# Mutating an antibody Fv against flagellar operon protein TIGR03826

The starting design is an antibody Fv set against the flagellar operon protein TIGR03826 from Eubacteriales. Its heavy chain covers target Pro45 to Ser50, Val60 and Gln64, while its light chain lies across target Asp43, Asn44, Lys46, Met51 and Thr54. Every structure and binding effect described here is computed, not measured.

Target: MAEPKRCKECNCTFQYVNSEQLCFSCSQKNDSEFRRIKEFLKDNPKSSVSMVATSLDISVSHIQKFIDEGRLEIIDK

Starting design: VH: QVQLVQSGAEVKKPGASVKVSCKVSGYTSDRYITHWVRQAPGKGLEWMGGFEPLLRRTIYAQKFQGRVTMTEDTSTDTAYMELSSLRSEDTAVYYCATEFYDDKYIIGFDPWGRGTLVTVSS VL: QSALTQPPSASGSPGQSVTISCTGTSSDIGGYNFVSWYQQHPGKAPKLMIYEVSKRPSGVPDRFSGSKSGNTASLTVSGLQAEDEADYYCSSIIVKTNITVFGTGTKVTVL

Structure prediction before any mutation:
């Protein structure tokens, strides 16, 4: 049986079979945030991190995580 | 505490270039944008552009596109603004200012450098 | 890109209130909450007084307040004091282009 793990973001204990170390709830939140960021950047491609964070009420840490993972297509990166 | 220290005043002739520096100290992360704003004598504030290190992105005001270059030396935390093909109308105080952001809040331009007077005279 | 429109001057007596308008368009003030206000004394750098329409940085007294309605933002200085005599600039962002735009500036005189 899979060993229980602790969610990196909410610190809850969960059963796990994927590599992200996030519980289902936090994983869904992250996926929703990522989708909202992509849609926002489609309409506002020159936005700064601060503009995205403020406009969508998404933490800078999550935006930076998505950039570091290579999931966000930043033209000048 | 965050400090922005700008290079000293400069006198230039028309057609020359000027490069103003802004050393940024006191931040514990690279989560800020360095902006450049100028102010001609007796006139208002005019935004020139900004550089965001996290995205490696520079945005220039349309008026200055083609004449301005904004760069940063990350080893010294020093931002540079270079304005070419100077005219007498470019006589102004040139400010740097930072826009810091973290998980909690996004703040406008705070703090500002003390400004660098650039005088363009024939 | 057009500057945001402010009245060139405003005045009030000590203890009274002064309100400064800042008019833009739906592309900046009207559509987004990226309005800031700066105070500038003669010979000095601007100082941030208000950000995100109505928020005050630490150290800014609560007699400074901001708001917006439609395409117009407002800065109100209540309990007017001599040190409030300065130039005031609004700013906003055109989100589509990430261009920062300053207002034309308002000189506040304390009578």
């Amino acid at each position: 049986m899979a060993e229980p793990k602790r969610c990196k973001e909410c610190n809850c204990t969960f059963q796990y079979v994927n590599s992200e170390q996030l519980c289902f709830s936090c994983s869904q939140k992250n996926d929703s945030e990522f989708r909202r960021i992509k849609e926002f950047l489609k309409d506002n491609p020159k936005s700064s991190v601060s503009m995205v964070a403020t406009s969508l009420d998404i933490s800078v840490s999550h935006i930076q995580k998505f950039i570091d993972e290579g999931r966000l297509e930043i033209i000048d990166k | 505490q965050v400090q922005l220290v700008q290079s000293g005043a400069e006198v230039k002739k028309p057609g020359a270039s000027v490069k103003v520096s802004c050393k940024v100290s006191g931040y514990t992360s690279d989560r800020y944008i360095t902006h450049w704003v100028r102010q001609a004598p007796g006139k208002g504030l005019e935004w020139m552009g900004g550089f965001e290190p996290l995205l490696r992105r520079t945005i220039y005001a349309q008026k200055f596109q083609g004449r301005v270059t904004m760069t940063e030396d990350t080893s010294t935390d020093t931002a540079y603004m270079e304005l070419s093909s100077l005219r007498s109308e470019d006589t102004a105080v040139y400010y740097c200012a930072t826009e810091f952001y973290d998980d909690k809040y996004i703040i406008g331009f705070d703090p500002w450098g003390r400004g660098t007077l650039v005088t363009v005279s024939s | 890109q057009s500057a945001l429109t402010q009245p060139p001057s405003a005045s009030g007596s000590p203890g009274q209130s002064v309100t400064i308008s800042c008019t833009g368009t739906s592309s900046d003030i009207g559509g987004y909450n990226f309005v800031s206000w700066y105070q500038q004394h003669p010979g000095k750098a601007p100082k941030l007084m208000i950000y995100e329409v109505s928020k005050r940085p630490s150290g800014v007294p609560d007699r400074f307040s901001g708001s917006k309605s439609g395409n117009t933002a407002s800065l109100t200085v209540s309990g007017l004091q001599a040190e409030d005599e300065a130039d005031y600039y609004c700013s906003s962002i055109i989100v589509k282009t990430n261009i920062t735009v300053f207002g034309t500036g308002t000189k506040v005189t304390v009578l």

Numbering is sequential along each chain. Binder residues are marked heavy or light, and each round is compared with the working design, the best so far.

## Round 1

Heavy Ile33Val + Asp103Pro replaces residues that graze target Ser48 and Ser50, and target Ser61, respectively. Under these mutations, predicted affinity falls sharply. No reliable pose emerges, perhaps because proline distorts CDR-H3 or the smaller valine loosens the site.

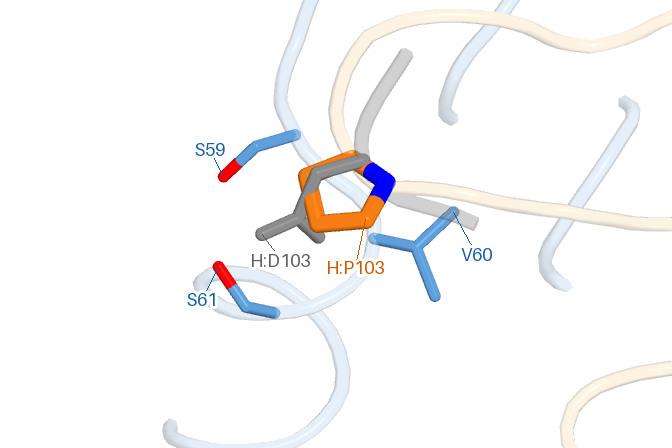
Heavy Asp103Pro beside target Ser59, Val60 and Ser61, with the old side chain gray, the new one orange and the target blue. In every panel, a dashed line is a polar contact in that particular model; the text goes by what most predictions agree on, which may be fewer bonds.

## Round 2

In heavy Glu52Tyr + Tyr101Phe, the glutamate hydrogen-bonds to the target Val49 backbone, and the tyrosine rests on target Val49, Ser50 and Val60. Introduced into the working design, the pair produces a large predicted loss in binding. The pose becomes uncertain. A bulky ring may be unable to reproduce the glutamate's backbone bond.

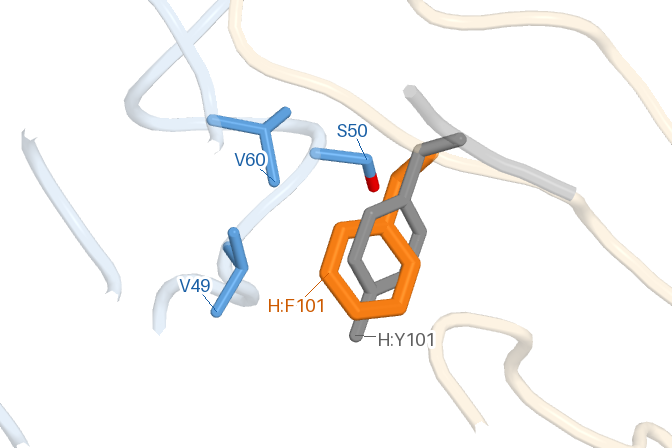
Heavy Tyr101Phe, overlaid on the earlier pose, with target Val49, Ser50 and Val60.

## Round 3

Heavy Arg31Leu + Arg57Gly removes two arginines. The first contacts target Val60 and Gln64, and the second hydrogen-bonds to the backbone of target Pro45, Lys46 and Ser47. Next to the working design, the variant is predicted to bind worse. Both replacements only brush the target, and the missing hydrogen bonds probably account for the loss.

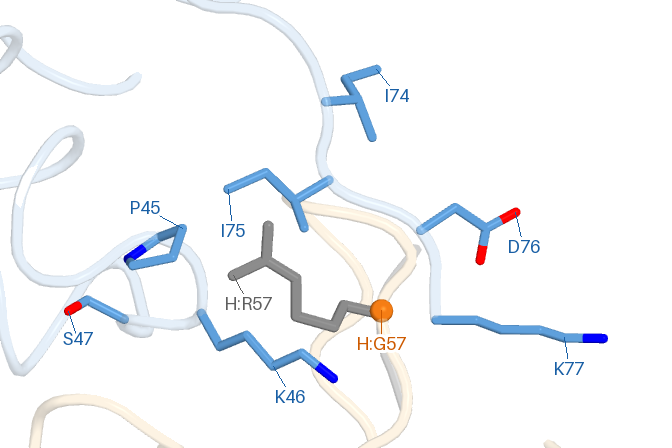
Heavy Arg57Gly with target Pro45 to Ser47 and Ile74 to Lys77.

## Round 4

Heavy Leu54Phe + Arg56Gly changes a leucine lying against target Gln64 and an arginine just reaching target Asp76. Relative to the working design, this makes a much poorer predicted binder. It has no dependable pose, possibly because the ring crowds the interface or glycine slackens CDR-H2.

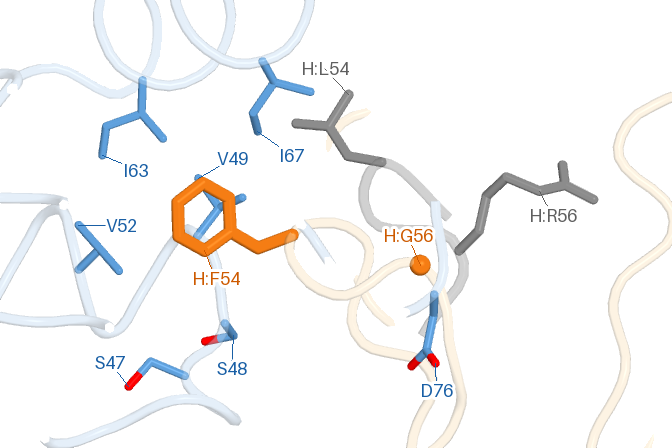
Heavy Leu54Phe + Arg56Gly, overlaid on the earlier pose, near target Val49, Ile67 and Asp76.

## Round 5

Heavy Arg31Phe + Ile33Leu alters the contact with target Val60 and Gln64 and the slight one with target Ser48 and Ser50. The computed verdict is reduced binding. Heavy Phe31 meets both of its target residues without the hydrogen bond, and heavy Leu33 finds no steady partner. The pose shifts, pulling heavy Leu55 off target Val49 and Ile74, which may explain the decline.

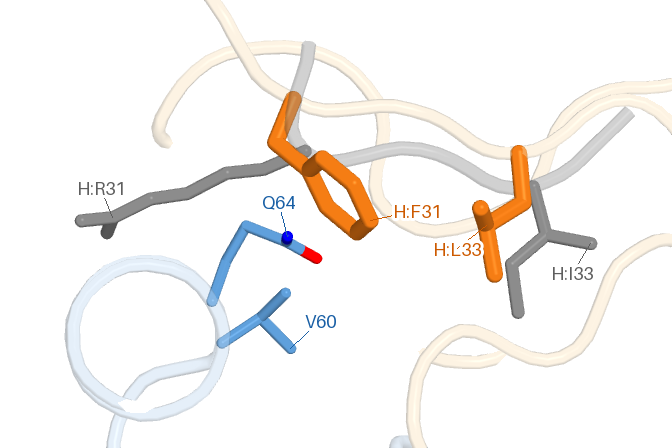
Heavy Arg31Phe + Ile33Leu near target Val60 and Gln64, with the old binder overlaid on the new pose.

## Round 6

Heavy Asp103Asn + light Asn98Lys replaces an aspartate skimming target Ser61 and an asparagine that bonds to the target Lys46 backbone and touches target Met51. Under this pair, modelled affinity drops steeply. No clear pose forms, and a lysine placed beside target Lys46 may be repelled.

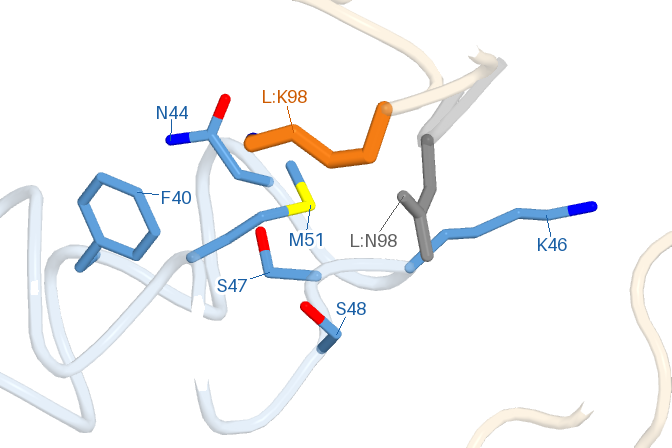
Light Asn98Lys, overlaid on the earlier pose, near target Lys46 and Met51.

## Round 7

In heavy Tyr105Arg + light Tyr32Asp, the heavy tyrosine has no steady target contact and the light one grazes target Asn44. Together they produce a predicted gain in binding, and the variant becomes the working design. Heavy Arg105 hydrogen-bonds to target Thr54 and the Ala53 backbone, while light Asp32 makes no lasting contact. Light Val95 gains target Phe40, though heavy Arg31 and light Lys96 each lose a hydrogen bond. The arginine's reach is the likelier cause, but neither mutation is tested alone.

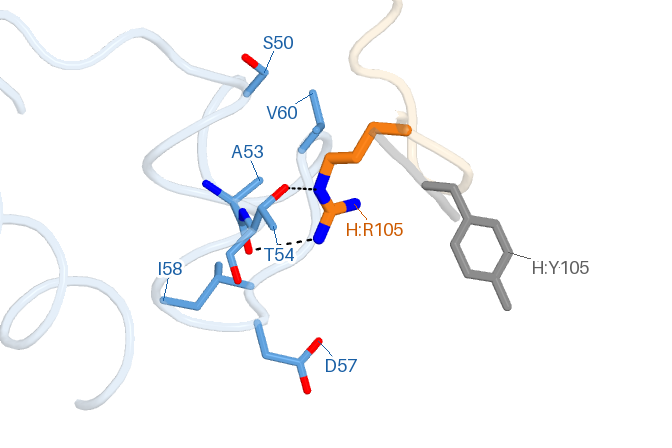
Heavy Tyr105Arg with target Ala53, Thr54, Asp57 and Val60.

## Round 8

Heavy Tyr101Phe + Arg105His changes the ring on target Val49, Ser50 and Val60 and the arginine bonded to target Ala53 and Thr54. The variant is predicted to bind about as well as the working design, which is kept. Heavy Phe101 retains all three contacts, heavy His105 still bonds to target Thr54, and heavy Asp103 gains bonds to target Ser61. The tyrosine hydroxyl seems dispensable, which points to heavy Glu52Tyr as the problem in round 2.

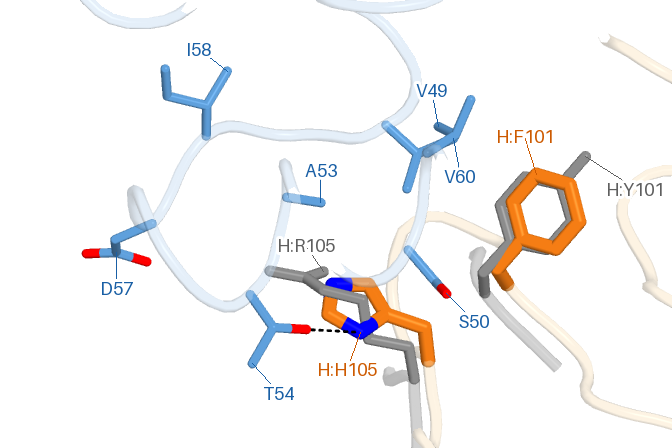
Heavy Tyr101Phe + Arg105His with target Val49, Ser50, Ala53, Thr54 and Val60.

## Round 9

Heavy Leu55His + Ile107Asn replaces a leucine on target Val49 and Ile74 and an isoleucine on target Ser50 and Thr54. The pair makes the Fv a far poorer predicted binder. The pose is unresolved, plausibly because polar groups now occupy two sites of hydrophobic packing.

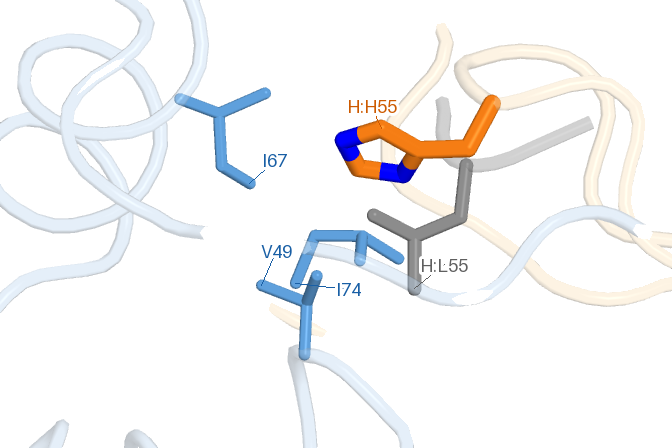
Heavy Leu55His, overlaid on the earlier pose, with target Val49, Ile67 and Ile74.

## Round 10

Heavy Glu52Leu + Tyr101His revisits the bond to the target Val49 backbone and the ring on target Val49, Ser50 and Val60. The predicted verdict is greatly reduced binding. No reliable pose remains. Leucine cannot supply the hydrogen bond, and histidine may be too polar for the two valines.

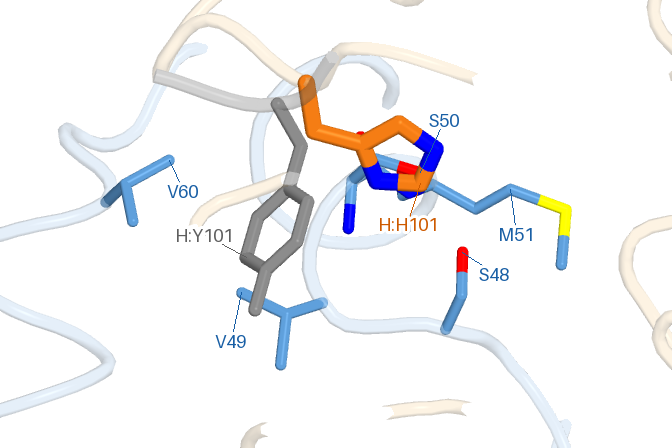
Heavy Tyr101His, overlaid on the earlier pose, with target Ser48 to Met51 and Val60.

## Round 11

Heavy Ile107Asn + light Lys96Glu changes the isoleucine on target Ser50 and Thr54 and a lysine skirting target Asp43 to Lys46. Under these mutations, expected affinity goes far down. The Fv cannot be placed with confidence. Heavy Asn107, shared with round 9, is suspect, although the glutamate could also repel target Asp43.

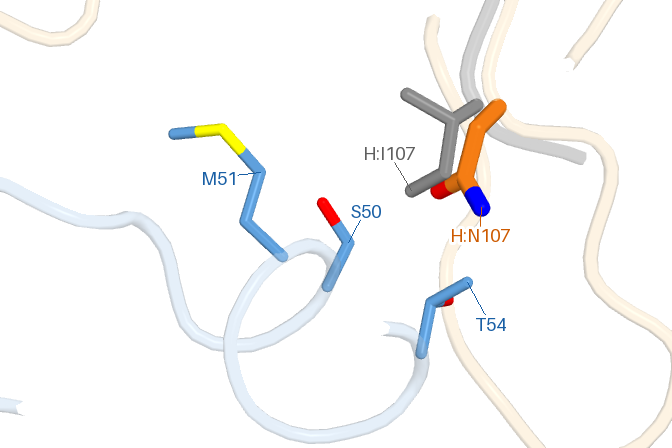
Heavy Ile107Asn, overlaid on the earlier pose, with target Ser50, Met51 and Thr54.

## Round 12

Heavy Arg56Gly + Tyr101His alters an arginine now without steady target contact and the ring on target Val49, Ser50 and Val60. Introducing them produces a large loss in predicted binding. The pose is again uncertain. Both mutations appeared in earlier losses, so either could be responsible.

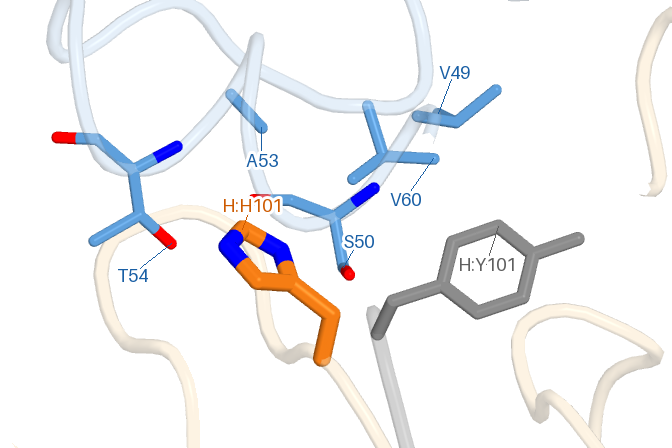
Heavy Tyr101His, overlaid on the earlier pose, near target Val49, Ser50 and Val60.

## Round 13

Heavy Arg31Lys + Arg105Ser replaces one arginine on target Val60 and another bonded to target Ala53 and Thr54. Next to the working design, the variant is predicted to bind much worse. It yields no convincing pose. Serine may be too short to reach where arginine and histidine do, though the lysine may contribute.

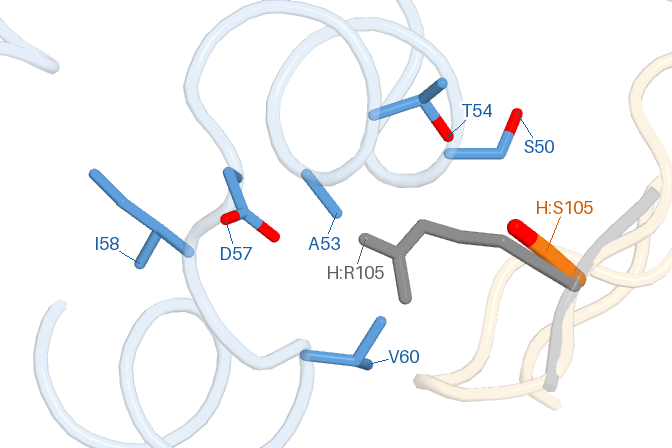
Heavy Arg105Ser, overlaid on the earlier pose, near target Ala53, Thr54 and Asp57.

## Round 14

In heavy Arg57Tyr + Asp102Ile, the arginine bonds to the backbone of target Lys46 and Ser47, and the aspartate brushes target Val60. The pair makes a markedly poorer binder in the model. No pose is well defined. As in round 3, losing the arginine's backbone bonds is a plausible cause.

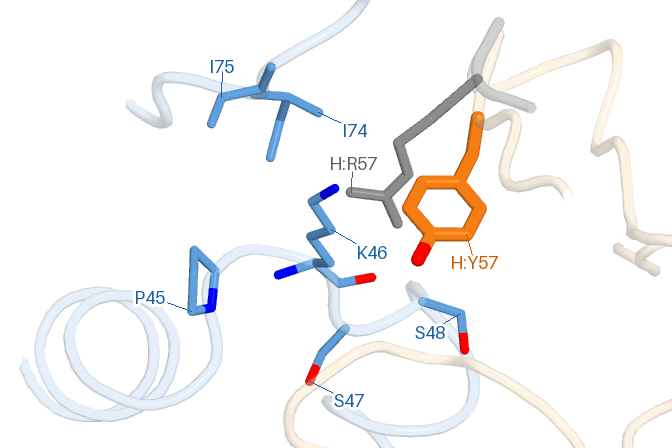
Heavy Arg57Tyr, overlaid on the earlier pose, near target Pro45 to Ser48.

## Round 15

Heavy Glu52Leu + Asp102Glu changes the residue bonded to the target Val49 backbone and the one skimming target Val60. The computed verdict is sharply reduced binding. The pose is indeterminate. Since aspartate to glutamate is conservative, suspicion falls again on the loss of heavy Glu52.

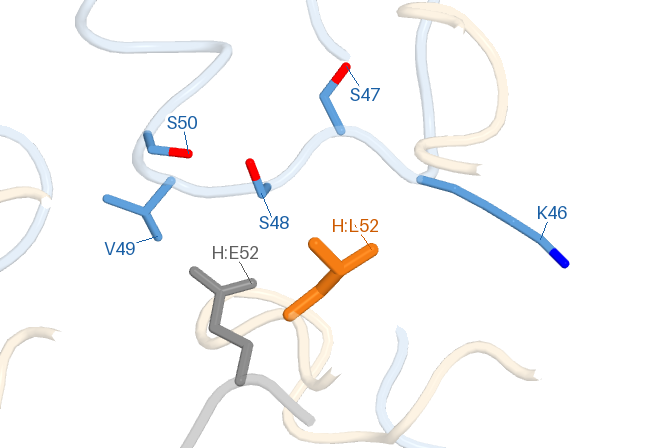
Heavy Glu52Leu, overlaid on the earlier pose, with target Lys46 to Ser50.

## Round 16

In heavy Pro53Lys + light Val95Ile, the proline has no steady target contact, while the valine lies against target Phe40, Asn44 and Met51. Under this pair, predicted affinity goes up, and the variant becomes the working design. Heavy Lys53 stays clear of the target, and light Ile95 keeps target Phe40 and Asn44 but not Met51. Heavy Arg105 trades its bond to target Ala53 for a salt bridge with target Asp57, and heavy Arg31 regains its bond to target Gln64. The benefit may be indirect, as the mutated residues' own contacts do not explain it.

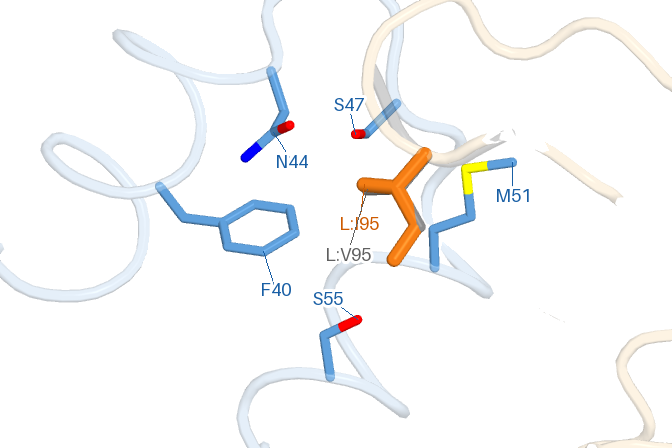
Light Val95Ile with target Phe40, Asn44, Ser47 and Met51.

## Round 17

Heavy Arg31His + Ile33Thr replaces the arginine on target Val60 and Gln64 and the isoleucine grazing target Ser48 and Ser50. Introduced into the working design, they produce a large predicted loss in binding. Heavy His31 keeps both contacts and heavy Thr33 has none, while packing is lost between heavy Arg57 and target Lys46 and between heavy Arg105 and target Val60. The isoleucine may brace neighboring loops, which would also fit rounds 1 and 5.

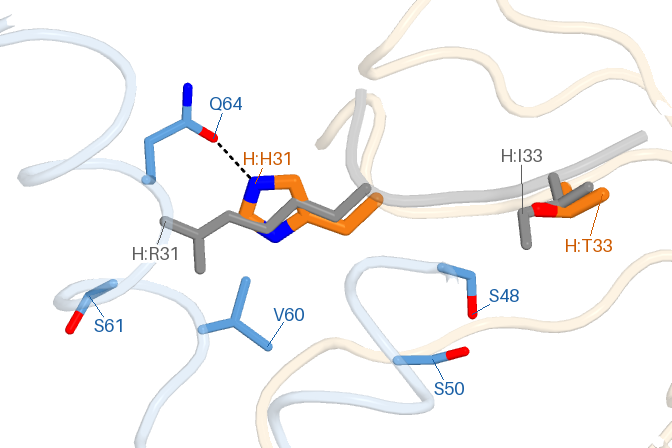
Heavy Arg31His + Ile33Thr with target Ser48, Ser50, Val60 and Gln64.

## The final design and what the target favors

The best design is that of round 16, carrying heavy Pro53Lys + Tyr105Arg and light Tyr32Asp + Val95Ile. It is predicted to bind far better than the start, with a moderately confident interface.

Final design: VH: QVQLVQSGAEVKKPGASVKVSCKVSGYTSDRYITHWVRQAPGKGLEWMGGFEKLLRRTIYAQKFQGRVTMTEDTSTDTAYMELSSLRSEDTAVYYCATEFYDDKRIIGFDPWGRGTLVTVSS VL: QSALTQPPSASGSPGQSVTISCTGTSSDIGGDNFVSWYQQHPGKAPKLMIYEVSKRPSGVPDRFSGSKSGNTASLTVSGLQAEDEADYYCSSIIIKTNITVFGTGTKVTVL

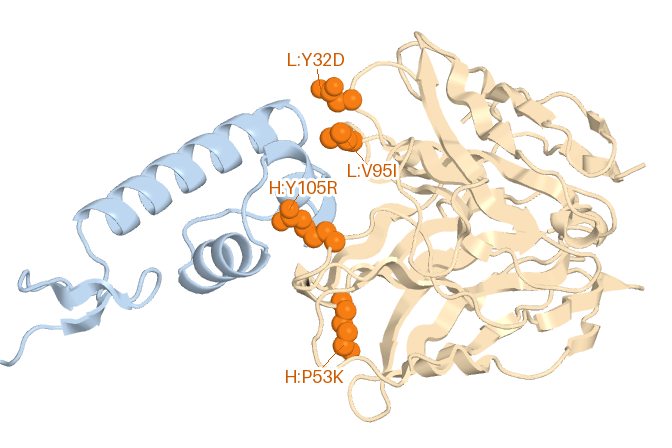
The final complex, with the target pale blue, the binder pale orange and side chains differing from the start as orange spheres.

The predictions favor hydrogen-bonding partners along target Lys46 to Ser50: heavy Glu52, Arg57 and Glu99 and light Asn98. Around these, they favor hydrophobic packing, with tyrosine or phenylalanine at heavy 101 over target Val49 and Val60, leucines at heavy 54 and 55, and isoleucines at heavy 107 and light 95. At the edges, they favor arginine at heavy 31 for target Gln64, and arginine or possibly histidine at heavy 105 for target Ala53 and Thr54, with arginine also reaching Asp57.

The predictions disfavor removing the backbone bonds, putting polar residues at the hydrophobic sites, and replacing heavy Ile33 despite its slight contact. Because every mutation comes in a pair, these preferences for individual positions remain inferences.